# Side-chain changes in a minibinder for a histidine phosphatase family protein

## The starting design

The target is a histidine phosphatase family protein from Micrococcales, or possibly one domain of it. The binder is an 80-residue minibinder built largely from strands. All structures and binding effects described here are computational predictions, not measurements.

Target sequence: MQPGPFDHALAPDPDALTLYLVRHGRTVFNAQRRIQGWSDSDLTDDGLAGVRATARNLEPLELHAAYTSPSERTLTTSAEILAYHPGLEPEARDGLREFNFGVYEERPESELVDHVDWMVLFREVLEGTYPGFPGGESAQVYLERVQAVFADIETRHRPGENVLVVSHGMTLMVYLAMSGIVSGQALANASVTVVHVRDGRRTAAVVGHDPSGTAPREGRLQQAEATAIEAEVEQGD

Starting binder sequence: MSNKLIIKKVEIDKEKKILIVYYTVDGDEKRVRWSPGNVEILGDEISENPDGTRSIMAEDNGYIIFVIYKKDGEGNIYVL

The binder's last two strands lie across a largely nonpolar, helical surface of the target. Binder residues Ile64, Phe66, Ile68, Tyr78 and Leu80 cover a patch that includes the target's Phe122, Leu126, Met170 and Met173. Beside it, the target loop from Val182 to Ala186 meets the binder's Tyr23, Val32, Trp34, Tyr63, Ile77 and Val79.

At the edges, the binder's Asn3 hydrogen-bonds to the backbone of target Ser179 and Arg202, while its Asp26 and Asp28 form salt bridges with target Arg201. The binder's third strand pairs with the target's C-terminal segment.

Each variant below carries one change to the binder and is compared with the parent, the best design up to that point.

## Isoleucine in place of Val79

Here isoleucine in place of Val79 is examined. Predicted binding to the target is diminished by it.

Valine, in the binder's last strand, rests against the target's Gly184 and Gln185. Isoleucine, one carbon larger, instead meets target Met173, Ser183, Gln185 and Ala186. Meanwhile, binder Tyr63 loses its packing with target Gln185, and binder Asn3 with target Arg201. The added bulk may disturb the fit around it. Valine stays.

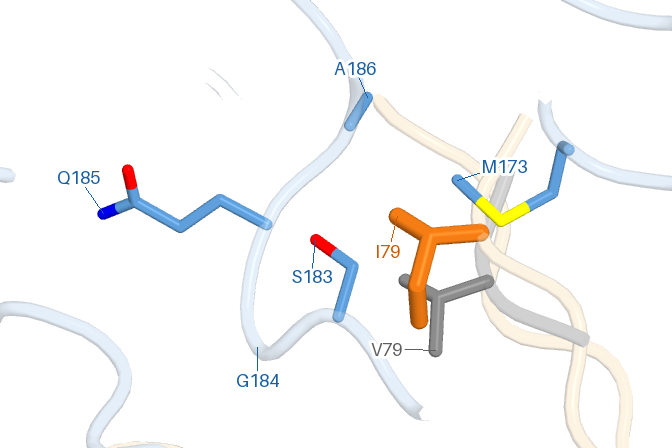
Isoleucine (orange) replaces binder Val79 (gray) beside target Met173 and Ser183 to Ala186 (blue). The close-ups each come from a single predicted structure, whose polar contacts are dashed; some don't hold up in repeat predictions, and the text doesn't count them.

## Aspartate in place of Asn76

Aspartate in place of Asn76 greatly weakens modelled binding.

The asparagine, also in the last strand, only grazes the target's Ala177 and Met178. With aspartate, the binder cannot be placed reliably. The two side chains are nearly identical in shape, so the likely difficulty is a negative charge beside nonpolar groups that cannot replace its surrounding water. The parent is kept.

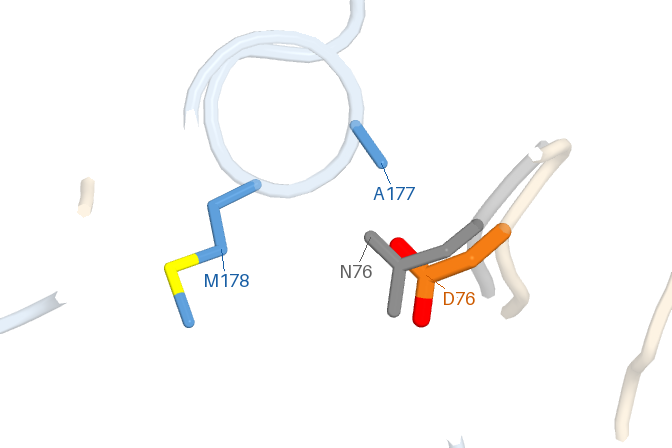
Aspartate replaces binder Asn76 near target Ala177 and Met178.

## Serine in place of Leu80

With serine in place of Leu80, the variant's computed affinity is far lower than the parent's.

Leucine, the binder's final residue, nestles against the target's Phe122, Met170 and Met173. The serine variant has no dependable bound position. A short, polar side chain presumably leaves this hydrophobic patch unfilled. Leucine is retained.

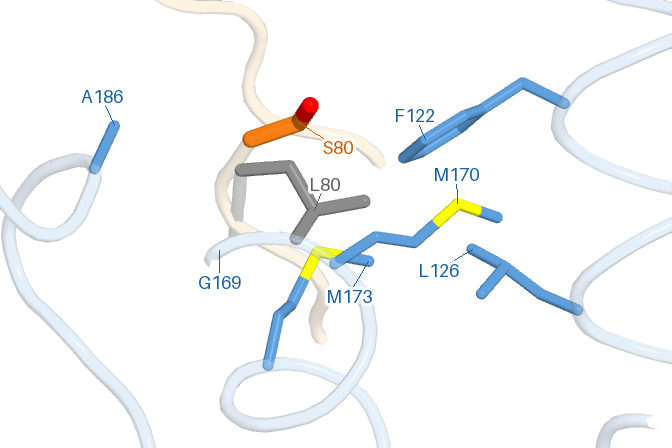
Serine replaces binder Leu80 near target Phe122, Leu126, Met170 and Met173.

## Asparagine in place of Pro36

The next variant has asparagine in place of Pro36. Predicted binding is enhanced by the change.

This loop proline makes no consistent contact with the target, and asparagine merely brushes target Ala228 and Ile229. Elsewhere, binder Asn76 now packs against target Ala177. Removing proline's ring may let the loop settle differently, although the contacts do not establish this. The variant becomes the parent.

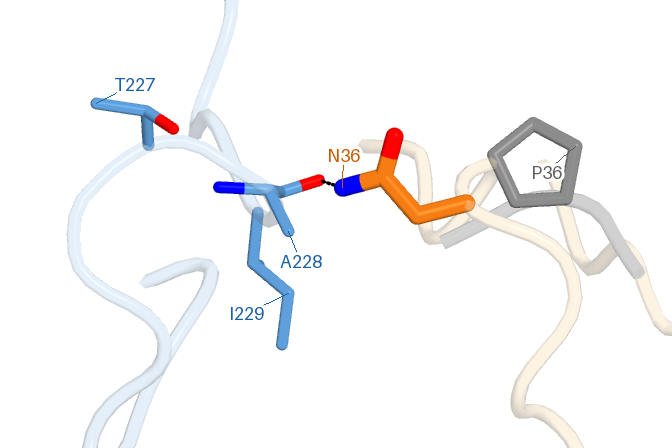
Asparagine replaces binder Pro36 near target Thr227, Ala228 and Ile229, with the earlier binder superimposed on the new pose.

## Lysine in place of Glu59

Lysine in place of Glu59 weakens binding in the model.

Neither side chain at this fifth-strand position holds a steady contact with the target. Nevertheless, the binder shifts, and its Asn3 stops packing against target Arg202. Reversing the charge could be unfavorable near the site's arginines, but no direct contact explains the result. Glutamate stays.

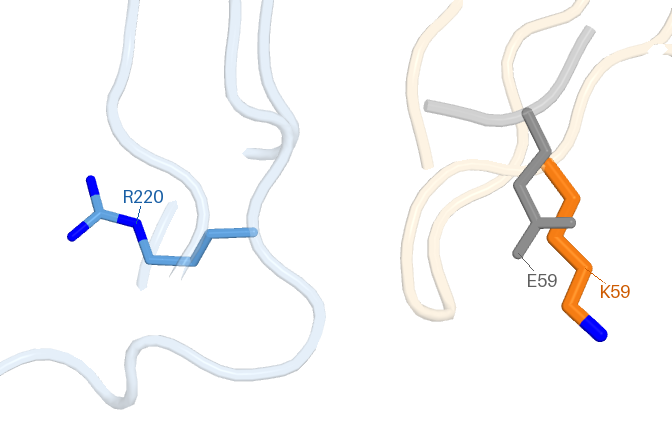
Lysine replaces binder Glu59, shown with target Arg220.

## Asparagine in place of Thr53

With asparagine in place of Thr53, the variant's predicted affinity is higher than the parent's.

Threonine, in the fifth strand, lightly touches target Glu127, whereas asparagine has no lasting target contact. Binder Asp51 no longer sits close to the like-charged Glu127, and relief of that repulsion is a plausible source of the gain. Binder Tyr63 also picks up target Gly219, while binder Ile64 loses target Phe122. Asn53 is carried forward alongside Asn36.

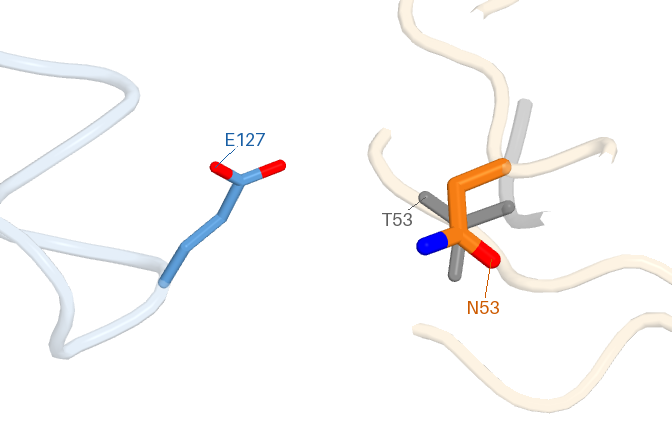
Asparagine replaces binder Thr53 near target Glu127.

## Asparagine in place of Trp34

Here asparagine in place of Trp34 is considered. Computed binding is sharply diminished by it.

In the third strand, tryptophan both lies against target Gly184 and hydrogen-bonds to its backbone. Glycine leaves the main chain exposed, which suits a flat ring bearing a hydrogen-bond donor. Asparagine does neither job and only skims target Arg220, Leu221 and Gln222.

The binder moves, gaining contacts with target Leu221, Gln222 and Ala224, but its Val32 leaves target Val182 and its Leu80 leaves target Met170. Tryptophan thus appears to hold the binder in position, and it is retained.

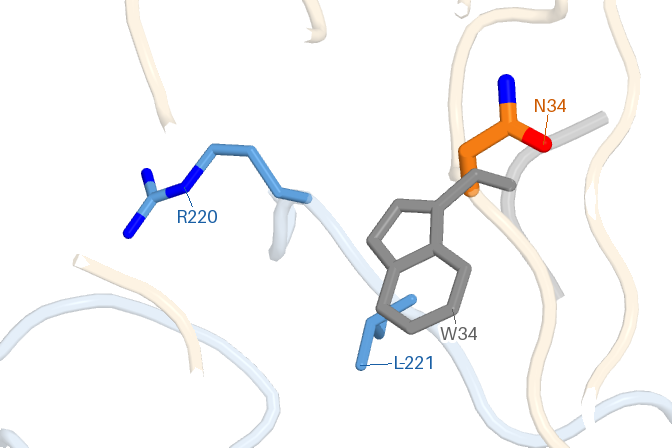
Asparagine replaces binder Trp34 near target Arg220 and Leu221, with the earlier binder superimposed on the new pose.

## Histidine in place of Val79

Histidine in place of Val79 is predicted to weaken binding greatly.

In the current parent, valine packs along the target's Gly184, Gln185 and Ala186. Histidine keeps the first two and hydrogen-bonds to their backbone, but gives up Ala186. The new bonds may not repay the cost of fitting a larger, polar ring into this space and stripping it of water. The change is discarded.

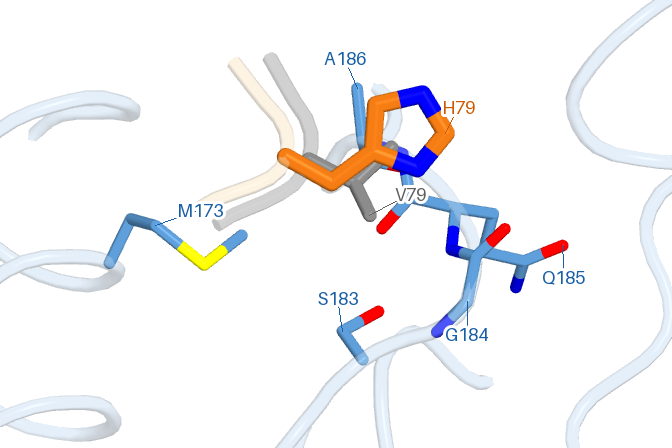
Histidine replaces binder Val79 beside target Met173 and Ser183 to Ala186.

## Glutamate in place of Val79

With glutamate in place of Val79, the variant's modelled affinity is far lower than the parent's.

Glutamate hydrogen-bonds to the side chain of target Ser183 and to the backbone of Ser183 and Gly184. Of valine's packing partners, only Gly184 remains. The binder shifts, and its Phe66 loses target Phe122. As with histidine, polar bonds seem a poor exchange for a compact nonpolar fit. Valine again stays.

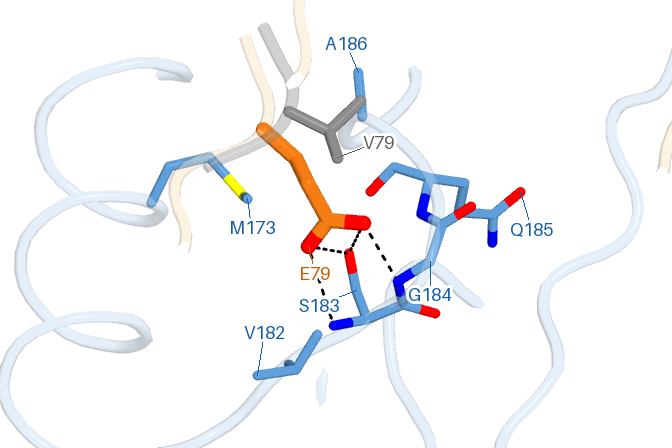
Glutamate replaces binder Val79 beside target Met173 and Val182 to Ala186.

## Tyrosine in place of Val79

This variant has tyrosine in place of Val79. Predicted binding is diminished by the change.

Tyrosine keeps valine's contacts with target Gly184, Gln185 and Ala186. Binder Ile64 regains target Phe122, but binder Tyr78 loses target Met173. Every replacement tried here is larger than valine and fares worse, which suggests limited room, and the more hydrophobic isoleucine and tyrosine cost less than histidine and glutamate. The parent is unchanged.

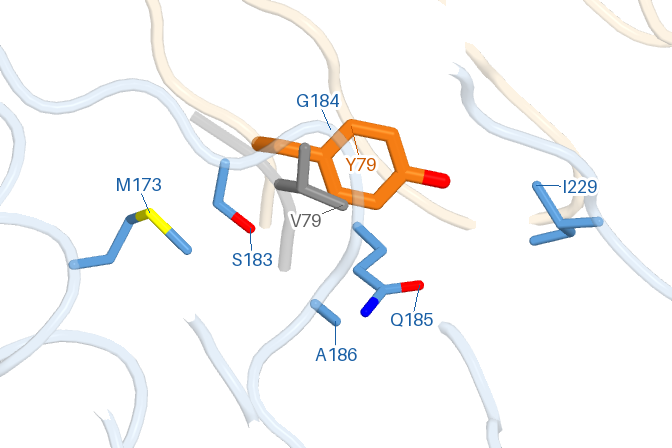
Tyrosine replaces binder Val79 near target Met173, Ser183 to Ala186 and Ile229.

## Tyrosine in place of Ile68

Tyrosine in place of Ile68 severely weakens computed binding.

From the sixth strand, isoleucine packs against the helix bearing target Arg123, Leu126 and Glu127. The tyrosine variant yields no trustworthy complex. Its long, rigid ring probably cannot occupy the space that suits a shorter, branched side chain. Isoleucine is kept.

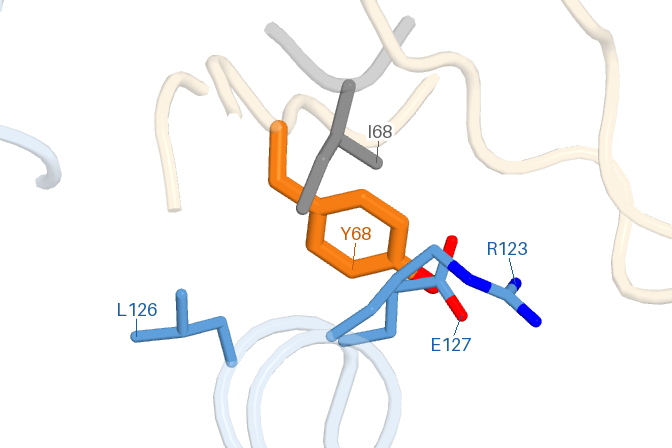
Tyrosine replaces binder Ile68 near target Arg123, Leu126 and Glu127, with the variant superimposed on the parent's pose.

## Proline in place of Ser55

With proline in place of Ser55, the variant's predicted affinity is much lower than the parent's.

Serine makes only a glancing contact with target Arg123, yet with proline no reliable pose is found. The position lies in the fifth strand, and proline lacks the backbone NH used in strand pairing, so the damage may be to the binder's own sheet. Serine remains.

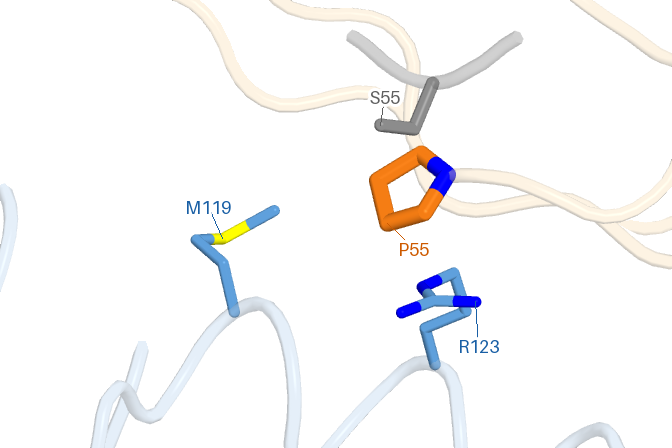
Proline replaces binder Ser55 near target Met119 and Arg123.

## Serine in place of Gly62

Here serine in place of Gly62 is examined. Modelled binding is greatly diminished by it.

This loop glycine, just before the sixth strand, makes slight contact with target Gly219 and Gln223. The serine variant has no well-defined placement. The loop may need backbone angles that glycine alone adopts easily, or may lack room for a side chain; the contacts do not settle the question. Glycine is retained.

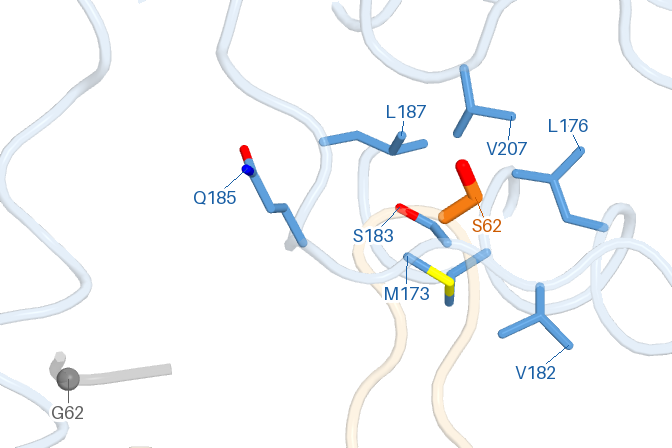
Serine replaces binder Gly62, shown with target residues including Met173, Val182, Ser183 and Gln185, with the variant superimposed on the parent's pose.

## Lysine in place of Leu80

Lysine in place of Leu80 weakens predicted binding drastically.

Leucine's packing against target Phe122, Met170 and Met173 gives way to a complex that cannot be modelled with confidence. Lysine has the reach that serine lacks, but it would bring a charge into a nonpolar patch. Together, the two variants suggest that the position needs hydrophobic bulk. Leucine stays.

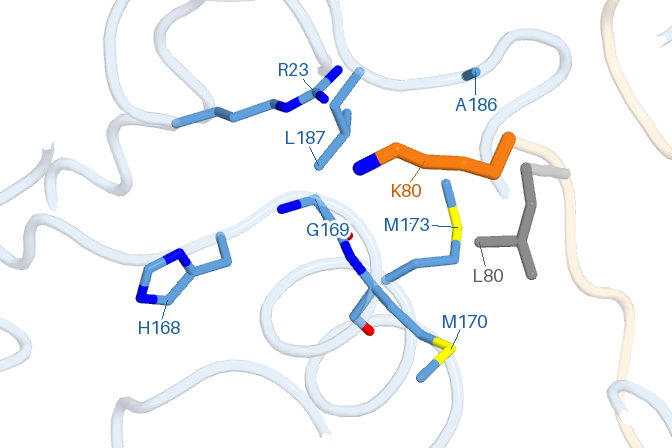
Lysine replaces binder Leu80 near target residues including His168, Met170, Met173 and Ala186, with the variant superimposed on the parent's pose.

## Glutamate in place of Arg33

With glutamate in place of Arg33, the variant's computed affinity is higher than the parent's.

This third-strand arginine forms a salt bridge with target Glu232 in the starting design, but has no persistent target contact in the current parent. Glutamate has none either. Elsewhere, binder Met57 gains packing against target Val120. The benefit appears indirect, and the contacts leave its cause unclear. Glu33 joins Asn36 and Asn53 in the new parent.

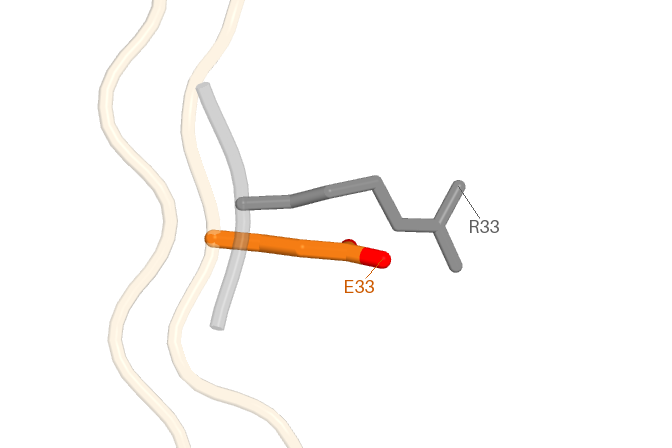
Glutamate replaces binder Arg33, with no target residue near enough to be drawn.

## Phenylalanine in place of Leu80

Here phenylalanine in place of Leu80 is considered. Predicted binding is diminished by it.

Like leucine in this parent, phenylalanine packs against target Met170 and Met173. Other binder residues rearrange: Asn49 meets target Arg123 and Asn53 hydrogen-bonds to target Glu127, while Met57, Phe66 and Ile68 lose target Val120, Met119 and Arg123, respectively. The ring's hydrophobicity may explain why it costs less than serine or lysine, but its shape seems to unsettle the wider interface. Leucine is kept.

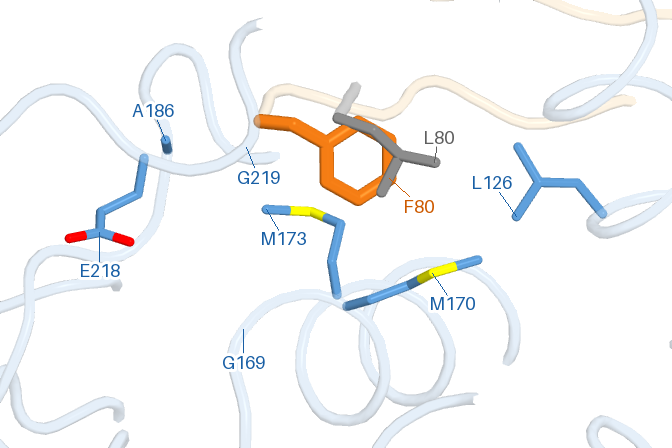
Phenylalanine replaces binder Leu80 near target residues including Leu126, Met170, Met173 and Ala186.

## The resulting design

The best design carries glutamate in place of Arg33, asparagine in place of Pro36 and asparagine in place of Thr53. It is predicted to bind far better than the starting design, and its interface is modelled with confidence.

Final binder sequence: MSNKLIIKKVEIDKEKKILIVYYTVDGDEKRVEWSNGNVEILGDEISENPDGNRSIMAEDNGYIIFVIYKKDGEGNIYVL

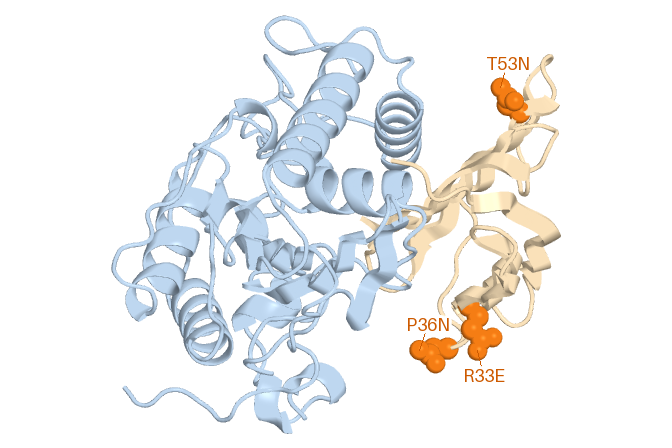
The whole final complex shows the target in pale blue, the binder in pale orange and the side chains that differ from the start as orange spheres.

## What this target wants from a binder

The predictions favor closely fitted nonpolar side chains over the target's helices. Binder Leu80 covers target Met170 and Met173, and binder Ile68 lies against target Arg123 and Glu127; aromatic replacements do worse at both. Binder Met57, Phe66 and Tyr78, which were not varied, extend this surface over target Met119, Phe122, Leu126 and Val174.

Along the target's Gly184 to Ala186 loop, the models favor a small hydrophobic valine at binder position 79 and a tryptophan at 34 that both packs and hydrogen-bonds. The final interface also has a polar rim, with binder Asp26 paired to target Arg201, Ser55 to target Arg123 and Glu59 to target His115.

The predictions argue against polar or charged side chains at binder positions 79 and 80, even when they add hydrogen bonds, and against aspartate at 76, lysine at 59, proline at 55 and serine at 62. Keeping acidic binder residues clear of target Glu127 may also help. Overall, they favor preserving the central packing and exploring its margins, since the retained changes at 33, 36 and 53 all lie at positions with little or no direct target contact.